# Mutating an antibody Fv against a HicA family toxin

An arginine on a helix of the target meets three acidic side chains of the starting antibody at once, and several more arginines line the surface beside it. The target is a bacterial HicA family toxin from a type II toxin-antitoxin system, and the binder is an Fv with VH and VL chains.

Target sequence: MPEVPPCSRRLLIRKLRRLGFEGPFVGGKHAYMLRGHFRLTLPNPHGTELDREFVRELLKQAGISLEEWLAV

Starting Fv: VH: QVQLQQSGAELVRAGSSVKMSCKASGYTFTKHEMNWVKQRPGQGLEWIGYIDPSDGGTSYNEKFKGKTTLTVDRSSSTAYMQLRSLTSEDAAVYFCARDLFYGSSIDDSGLDSWGQGTTLTVSS VL: DIQMTQTTSSLSASLGDRVTISCRASQDILNYLNWYQQKPDGTVKLLIYYSDKLHSGVPSRFSGSGSGTDYSLTISNLEHEDIATYFCQQDLNDRLTFGGGTKLEIK

Predicted structure:
């Protein structure tokens, strides 16, 4: 099973922007990003690497392949 | 016009604490992380950490985690840095600097606006 | 953490010269590399971001290049106002780091 590389919150946001997401937008508890009508909730910033399984699930929800993810 | 106005010079006794401020104007305070940078006399720039004013989230240089606390007051658009247990190693100029990371361009980044610096002197 | 190395700590050149300042990262930083100028009076300005993007108001004689782990700042047609210390800095992740700086003096 291919592994998602280590990813910080900042890197996550940068890659999502390159894949057509807008944001981050500041709201109540959590920031979020948008691609069209699809809304993706971001983890809170903690200055550490994000959990790989969390990132994998986030990519699945967003319909982003590992190939697409690694290309940006 | 973006401005970061830092509090005045401090002369503080070793072993005590100090809290300095950085008042922001000319932009939406909660849309940009605020960074703090240390520079000892004749030395280079050393990143201390940042705070995200929107949620209070922080990231620190490991060297400074036990030394430094970053906070914000959103109502006054002011960021604060507290240094504790001061030693002669803490005598430096401290800058605040706005991060452009959350700007409008996909590639926006960099510390695009800097405060004038706050000089800290530590007495024995 | 990602280490940023500027192996040249000081550099002396003549007015009108073209100089190149190097910066190396300990890992691929995906062009997330910025350059700053610190004047002798202590003021700091952003020059270049994202490896090669010129910040607003910065003279076009400044340019950046590089990718992966190796980056450079080039200053063409040196002027007296370019007397400063130049720092690279990576912001790939949430733990920013600066290079040690390169002090530029004009002969």
């Amino acid at each position: 099973m291919p592994e998602v590389p280590p990813c910080s919150r900042r890197l996550l946001i940068r890659k999502l922007r390159r894949l057509g997401f807008e944001g981050p937008f500041v709201g109540g508890k959590h920031a979020y990003m948008l691609r069209g009508h699809f809304r993706l909730t971001l983890p809170n910033p903690h200055g550490t690497e994000l959990d790989r399984e969390f990132v994998r699930e986030l990519l699945k929800q967003a319909g982003i392949s590992l190939e697409e993810w690694l290309a940006v | 016009q973006v401005q970061l106005q830092q509090s005045g010079a401090e002369l503080v006794r070793a072993g005590s604490s100090v809290k300095m401020s950085c008042k922001a104007s000319g932009y939406t305070f909660t849309k940009h992380e605020m960074n703090w940078v240390k520079q000892r006399p004749g030395q280079g720039l050393e990143w201390i950490g940042y705070i995200d004013p929107s949620d209070g989230g922080t990231s620190y240089n490991e060297k400074f985690k036990g030394k430094t606390t970053l906070t914000v007051d959103r109502s006054s658009s002011t960021a604060y840095m507290q240094l504790r247990s001061l030693t002669s190693e803490d005598a430096a100029v401290y800058f605040c600097a706005r991060d452009l990371f959350y700007g409008s361009s996909i590639d926006d980044s960099g510390l695009d606006s800097w405060g004038q610096g706050t000089t800290l002197t530590v007495s024995s | 953490d990602i280490q940023m190395t500027q192996t040249t700590s000081s550099l002396s050149a003549s007015l009108g010269d073209r100089v190149t300042i190097s910066c190396r990262a300990s890992q691929d930083i995906l062009n997330y590399l910025n350059w700053y100028q610190q004047k002798p009076d202590g003021t700091v300005k952003l020059l270049i971001y994202y490896s090669d993007k010129l910040h607003s108001g910065v003279p076009s004689r400044f340019s950046g290049s590089g990718s992966g782990t190796d980056y450079s700042l080039t200053i063409s047609n040196l002027e007296h106002e370019d007397i400063a210390t130049y720092f690279c800095q990576q912001d790939l992740n949430d733990r920013l780091t600066f290079g040690g700086g390169t002090k530029l003096e004009i002969k």

All structures and binding effects described here come from computation, and none has been measured. Residues are numbered sequentially along each chain, without an antibody numbering scheme.

That arginine is target Arg10, and its partners are VH Glu33, VH Asp99 and VL Asp94. Further along the helix, target Arg14 pairs with VL Asp91, while CDR-H3 reaches target Arg17 and Arg18. Each trial mutates the baseline, the best design so far, and is compared with it.

## Trial 1: VH p.Gly103Ser

VH p.Gly103Ser leaves the ranking about the same and is not kept. The CDR-H3 glycine makes a backbone hydrogen bond to target Arg17, whereas serine only grazes it. The backbone bond from VL Asn93 to target Arg10 also goes, suggesting that neither bond is essential.

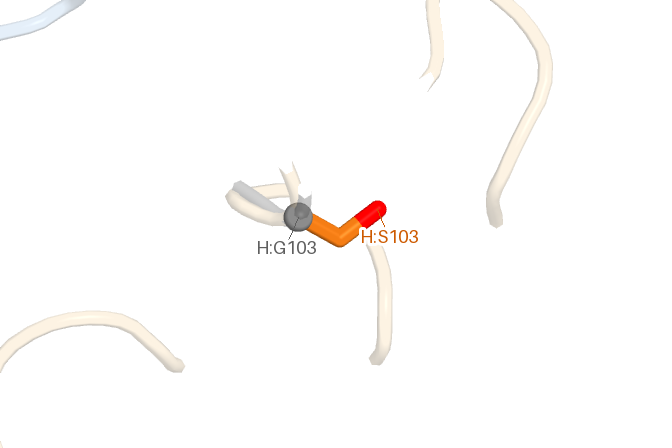
VH p.Gly103Ser, with the old residue in gray and the new in orange; target residues, blue in close-ups, are too distant to appear here. Here and below, any dashes link polar atoms that lie close in one sampled model; some don't hold up in repeat predictions, and the text doesn't count them.

## Trial 2: VL p.Tyr32Asp

The predicted effect of VL p.Tyr32Asp is strongly negative. This CDR-L1 tyrosine lies against target Arg14 and hydrogen-bonds to Arg18; with aspartate, the complex cannot be modelled reliably. An acid might seem suited to arginines, but it probably cannot replace the ring's reach and broad surface.

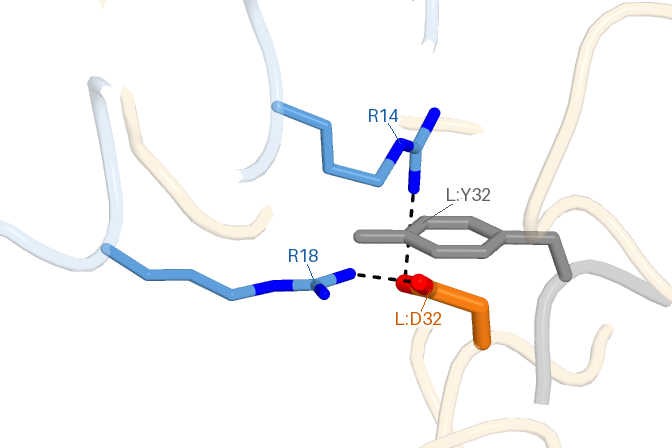
VL p.Tyr32Asp beside target Arg14 and Arg18.

## Trial 3: VH p.Ser109Lys + VL p.Asp91Phe

Together, VH p.Ser109Lys + VL p.Asp91Phe rank far worse. VH Ser109 only brushes target Arg14, but VL Asp91 in CDR-L3 holds it through a salt bridge and a backbone hydrogen bond. The variant has no dependable placement. Removing an acid and adding a positive charge near one arginine could each be harmful.

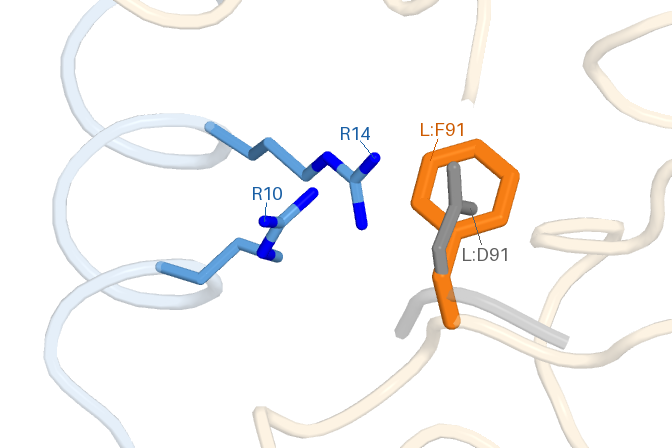
VL p.Asp91Phe overlaid on the baseline pose, with target Arg10 and Arg14.

## Trial 4: VL p.Tyr50His

VL p.Tyr50His is essentially neutral, so the baseline stands. The CDR-L2 tyrosine hydrogen-bonds to target Arg18, which the shorter histidine hardly reaches. VL Asn93 loses its bond to target Arg10, while VL Arg95 gains one to the backbone of target Gly47, perhaps offsetting the losses.

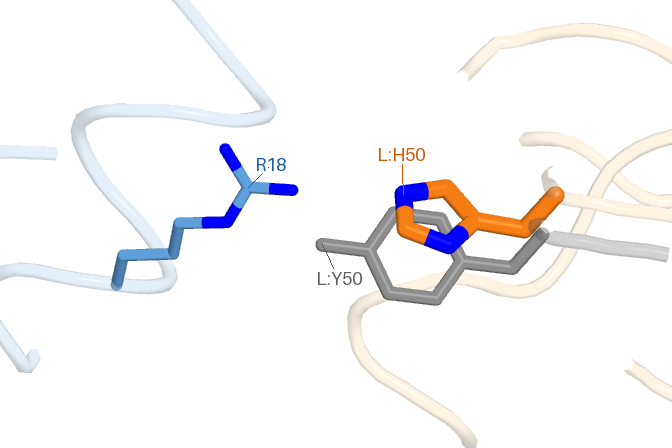
VL p.Tyr50His beside target Arg18.

## Trial 5: VH p.Glu33Gly

With VH p.Glu33Gly, the ranking scarcely moves, and glutamate is retained. Glycine gives up the CDR-H1 salt bridge to target Arg10 and makes no lasting contact in its place. The arginine's other acidic partners may make this one redundant.

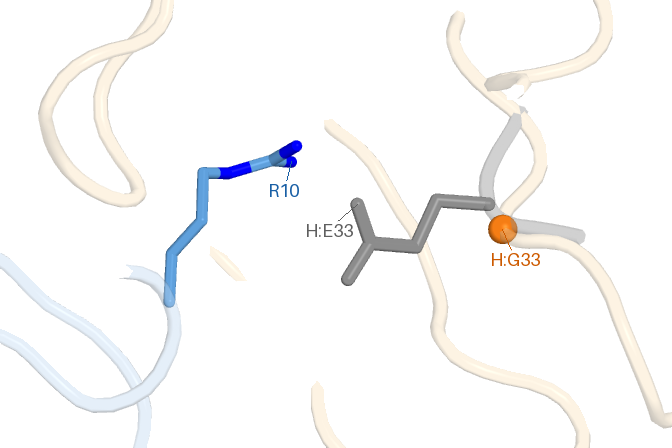
VH p.Glu33Gly beside target Arg10.

## Trial 6: VL p.Asp91Phe + VL p.Asp94Tyr

VL p.Asp91Phe + VL p.Asp94Tyr has a large negative predicted effect. In the baseline, VL Asp91 pairs with target Arg14, and VL Asp94 pairs with target Arg10 while resting against Gly47. No convincing complex emerges with the two aromatics. Lost charge pairing and added bulk in CDR-L3 are both plausible causes.

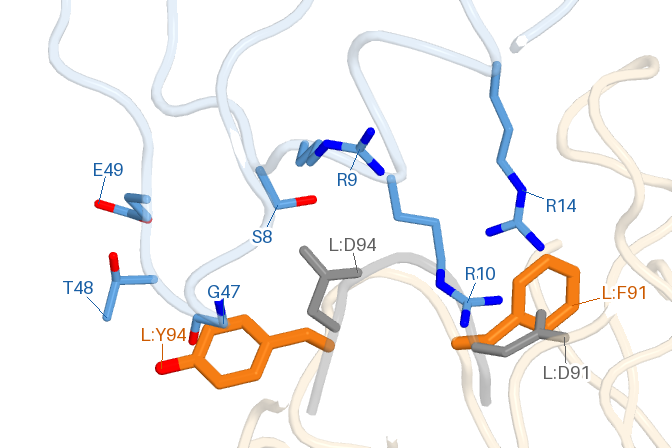
VL p.Asp91Phe + VL p.Asp94Tyr overlaid on the baseline pose, with target residues including Arg10, Arg14 and Gly47.

## Trial 7: VH p.Tyr102Lys

VH p.Tyr102Lys ranks better and becomes the baseline. The CDR-H3 tyrosine hydrogen-bonds to target Arg9 and leans on Pro24; lysine instead makes a backbone hydrogen bond to target Arg17. VL Leu30 now meets target Leu11, and VL Asn93 trades its bond to target Arg10 for contact with Thr48, while VH Ile106 leaves target Arg18.

Charge alone would argue against lysine on this basic surface. The scattered changes suggest that a flexible side chain lets the loops settle differently.

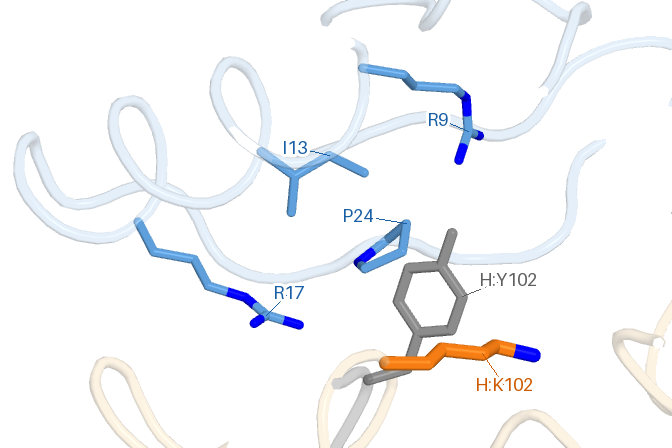
VH p.Tyr102Lys with target Arg9, Ile13, Arg17 and Pro24.

## Trial 8: VH p.Ser54Ala + VH p.Gly103Asp

The predicted effect of VH p.Ser54Ala + VH p.Gly103Asp is positive, and both mutations join the baseline. In CDR-H2, serine and alanine alike just skim target Val26. VH Gly103 has no persistent contact by this stage, and aspartate comes to the edge of target Arg17. VL Tyr50 loses its hydrogen bond to target Arg18.

These contacts do not explain the gain. Longer-range attraction between the acid and the basic helix may help, but neither mutation is tested alone.

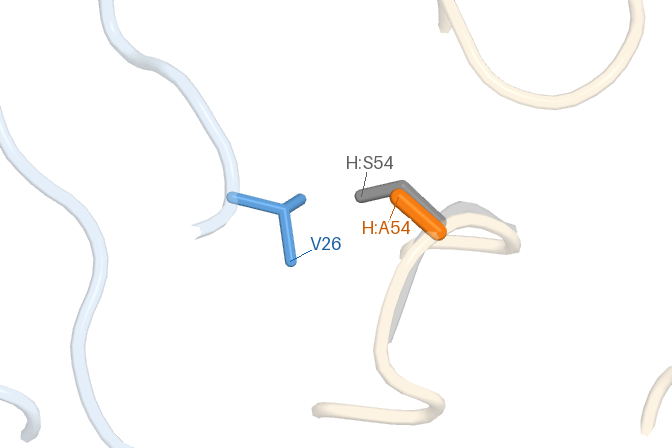
VH p.Ser54Ala beside target Val26.

## Trial 9: VH p.Ile106Asp + VL p.Leu30Trp

VH p.Ile106Asp + VL p.Leu30Trp ranks far worse. VL Leu30 contacts only target Leu11, whereas tryptophan also spreads over Arg14, Lys15, Arg18 and Val72. VH position 106 goes from no stable contact to a faint one with target Arg17.

The Fv shifts, gaining salt bridges from VH Asp103 to target Arg9 and from VH Asp107 to target Arg14 and Arg17. However, VH Phe101 loses its hold on target Ile13, Arg14 and Arg17. The new contacts apparently cannot make up for unseating it.

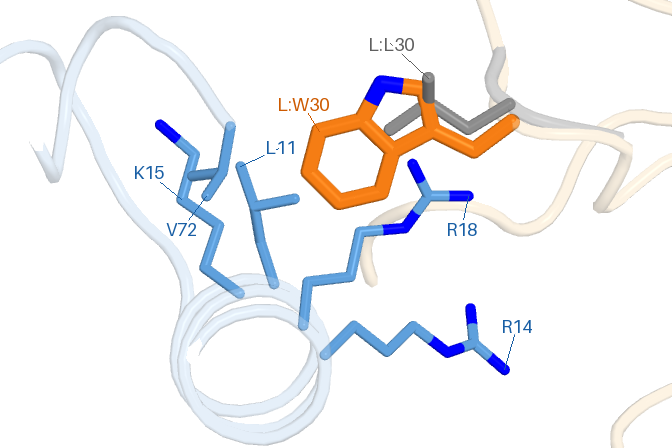
VL p.Leu30Trp with target Leu11, Arg14, Lys15, Arg18 and Val72, the old binder overlaid on the new pose.

## Trial 10: VH p.Glu33Tyr

For VH p.Glu33Tyr, the predicted effect is negative. Glutamate now only skirts target Arg10, and tyrosine adds a hydrogen bond to target Arg9. VL Asn93 and Asp94 gain hydrogen bonds with target Arg10, but VL Asp91 loses the salt bridge it makes there in this baseline. The backbone bond between VL Asp94 and target Gly47 also breaks. Since glycine is tolerated in the starting design, the ring's bulk is a likelier cause than the missing charge.

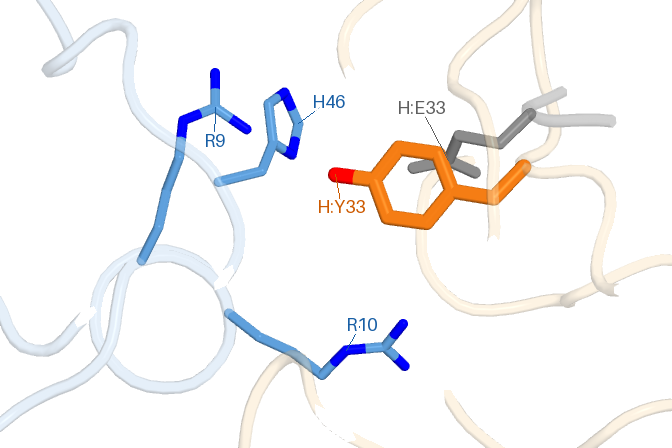
VH p.Glu33Tyr with target Arg9, Arg10 and His46.

## Trial 11: VL p.Asn93Trp + VL p.Arg95Ser

The design ranks far worse with VL p.Asn93Trp + VL p.Arg95Ser. Both original CDR-L3 residues rest against target Thr48, and the variant cannot be positioned with confidence. Tryptophan may crowd this target loop, or serine may leave it unsupported.

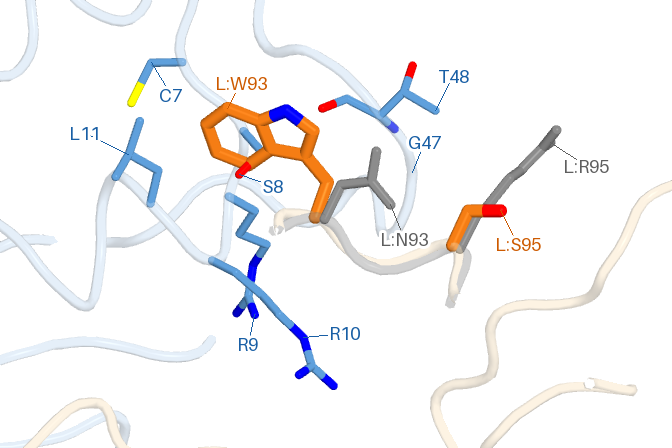
VL p.Asn93Trp + VL p.Arg95Ser overlaid on the baseline pose, with target residues including Ser8, Arg10, Gly47 and Thr48.

## Trial 12: VL p.Leu96Phe

VL p.Leu96Phe ranks worse. Leucine in CDR-L3 hardly reaches target Arg10, while phenylalanine presses against it. Hydrogen bonds form from VL Tyr50 to target Arg18 and from VL Asp94 to the backbone of target Arg10. Yet VL Asp91 loses its salt bridge to that arginine, and VL Asn93 leaves target Thr48. The ring seems to gain packing at the expense of a more useful charge pair.

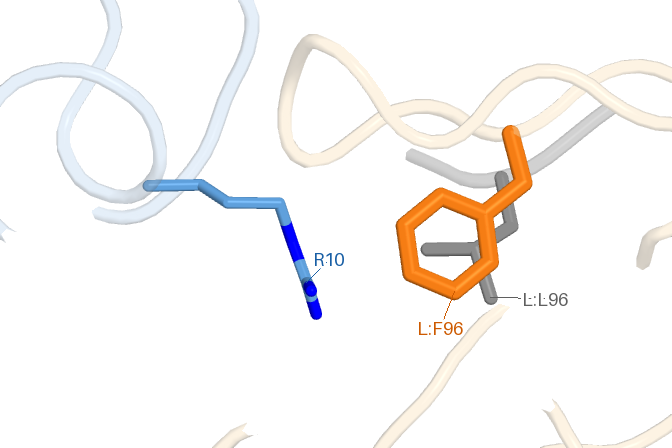
VL p.Leu96Phe beside target Arg10.

## Trial 13: VL p.Asp94Ser + VL p.Leu96Ile

A strongly negative predicted effect follows VL p.Asp94Ser + VL p.Leu96Ile. The aspartate nestles among target Arg10, His46 and Gly47, with a salt bridge to the first and a backbone bond to the last. Serine offers just a hydrogen bond to target Ser8, and isoleucine stays as peripheral as leucine.

VH Asp52 and VL Tyr50 gain contacts, but VL Leu30, Leu92 and Asn93 lose theirs with target Leu11, Ser8 and Thr48, respectively. The missing acid is a plausible cause, though this pair does not isolate it.

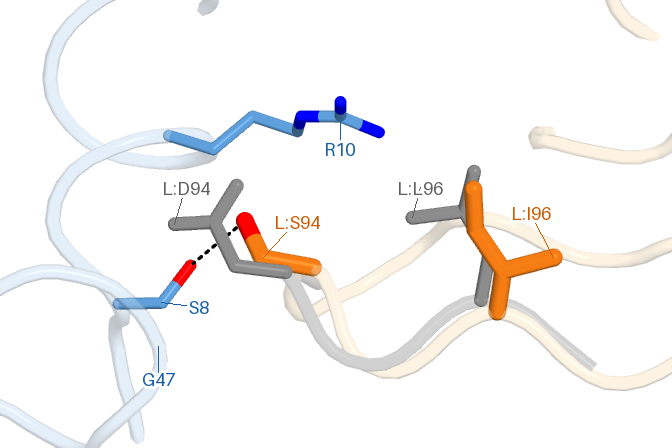
VL p.Asp94Ser + VL p.Leu96Ile with target Ser8, Arg10 and Gly47, the old binder overlaid on the new pose.

## Trial 14: VH p.Lys102Ser

VH p.Lys102Ser ranks far worse. In this baseline, lysine bonds through its backbone to target Arg17 and lies against Pro24; serine keeps only a glancing contact with Arg17. CDR-L3 also loses interactions with target Ser8, Gly47 and Thr48. Lysine's advantage therefore seems to involve its long, flexible chain, beyond simply removing the tyrosine ring.

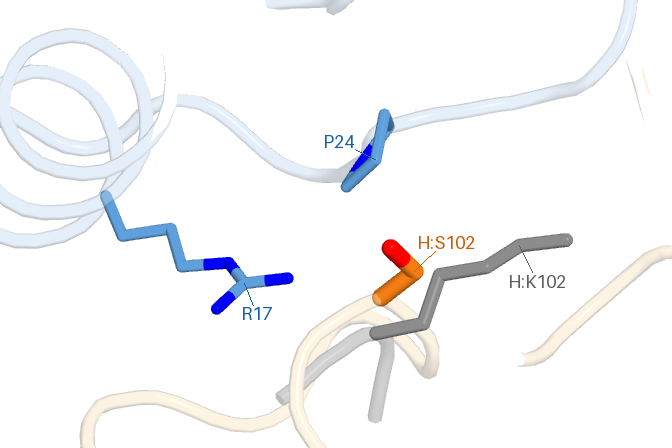
VH p.Lys102Ser with target Arg17 and Pro24.

## Trial 15: VL p.Tyr32Leu

The predicted effect of VL p.Tyr32Leu is sharply negative. Tyrosine now covers target Leu11 as well as Arg14 and still hydrogen-bonds to Arg18. Leucine, like aspartate, yields no trustworthy arrangement. Neither hydrophobicity nor charge alone appears to replace a flat ring with a polar tip.

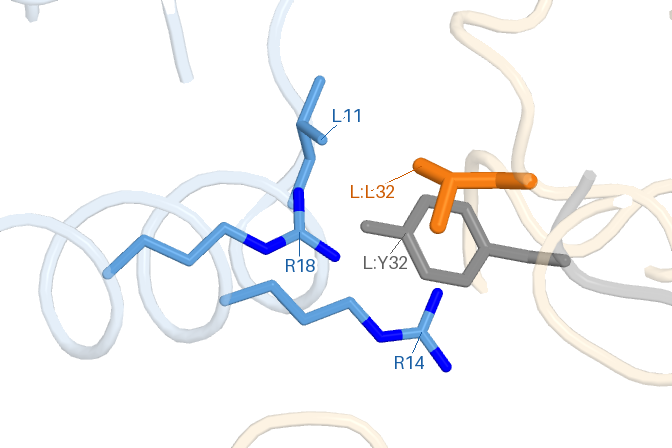
VL p.Tyr32Leu with target Leu11, Arg14 and Arg18.

## Trial 16: VL p.Asp94Trp

With VL p.Asp94Trp, the design ranks far worse. Aspartate links target Arg10 to the loop at His46 and Gly47, while tryptophan leaves the binding geometry unresolved. This single mutation shows that the position matters in its own right, probably because a small acid suits both the space and the charge.

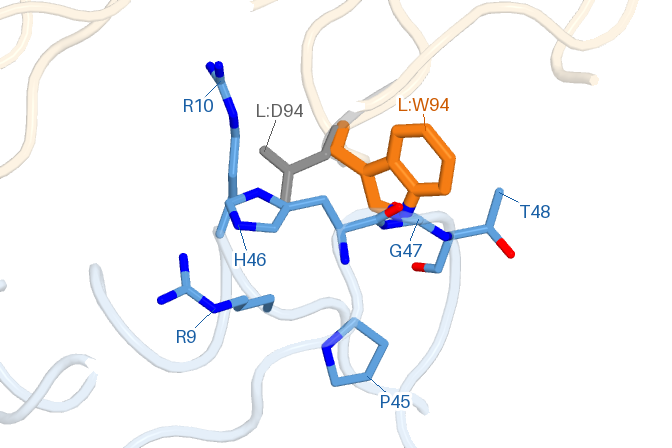
VL p.Asp94Trp overlaid on the baseline pose, with target residues including Arg10, His46 and Gly47.

## Trial 17: VH p.Ile106Phe + VL p.Arg95Lys

VH p.Ile106Phe + VL p.Arg95Lys has a large negative predicted effect. Phenylalanine lies against target Arg17 and Arg18, where isoleucine has no lasting contact, and lysine preserves the contact with target Thr48. VL Asp94 loses its packing against target Arg10, but these changes hardly account for so large a drop.

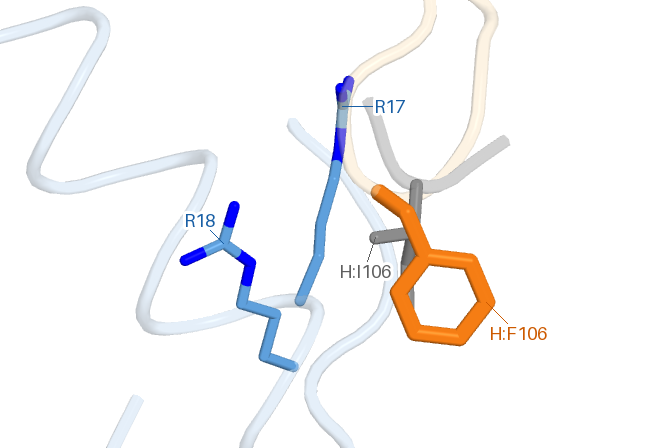
VH p.Ile106Phe beside target Arg17 and Arg18.

## Trial 18: VH p.Ser105Ala

VH p.Ser105Ala ranks far worse. The serine has no consistent target contact, and alanine merely brushes target Arg17. Elsewhere, VH Lys102 leaves target Pro24, VL Asn93 leaves target Thr48, and VL Asp94 loses its backbone bond to target Gly47. The hydroxyl may help shape CDR-H3 and so support the interface indirectly.

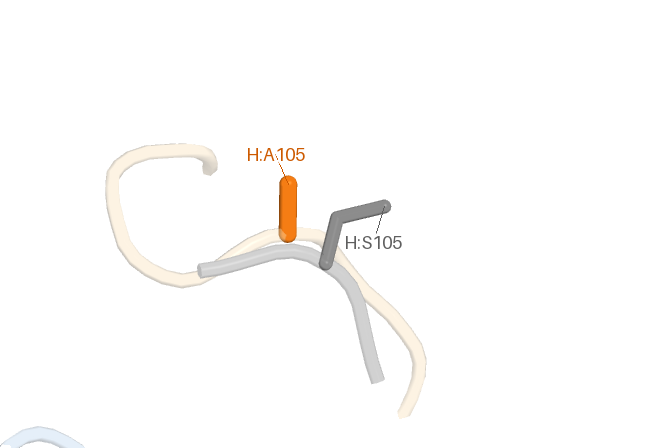
VH p.Ser105Ala, with no target residue near enough to be shown.

## The resulting design and what the target wants

The best design is that of trial 8, carrying VH p.Ser54Ala + VH p.Tyr102Lys + VH p.Gly103Asp. It ranks far better than the starting Fv, and its interface is predicted with moderate confidence.

Final Fv: VH: QVQLQQSGAELVRAGSSVKMSCKASGYTFTKHEMNWVKQRPGQGLEWIGYIDPADGGTSYNEKFKGKTTLTVDRSSSTAYMQLRSLTSEDAAVYFCARDLFKDSSIDDSGLDSWGQGTTLTVSS VL: DIQMTQTTSSLSASLGDRVTISCRASQDILNYLNWYQQKPDGTVKLLIYYSDKLHSGVPSRFSGSGSGTDYSLTISNLEHEDIATYFCQQDLNDRLTFGGGTKLEIK

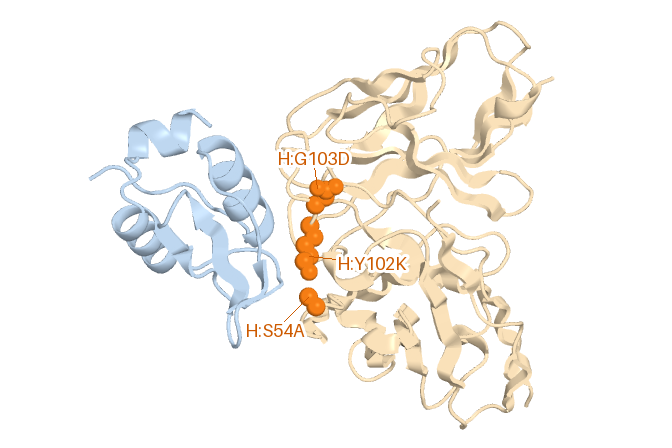
The final complex, with the target in pale blue, the binder in pale orange and the side chains that differ from the start as orange spheres.

The predictions favor small acids placed precisely against the target's helix: VH Asp99, VL Asp91 and VL Asp94 around target Arg10, with VL Asp91 also serving target Arg14. Two aromatics supply much of the packing, VH Phe101 across target Arg10, Ile13 and Arg14, and VL Tyr32 across target Leu11 and Arg14, with its hydroxyl available to Arg18. Around this core, VL Leu30 and Leu92 cover target Leu11, while VH Tyr50 and VL residues 93 to 95 hold the target loop from His46 to Thr48.

In VH, the predictions prefer a long, flexible lysine at 102 and serine at 105, with Ala54 and Asp103 supported only as a pair. They disfavor shrinking VL Tyr32, replacing the CDR-L3 acids and adding rings around target Arg10. Extra contacts are best avoided when they come at the cost of this core.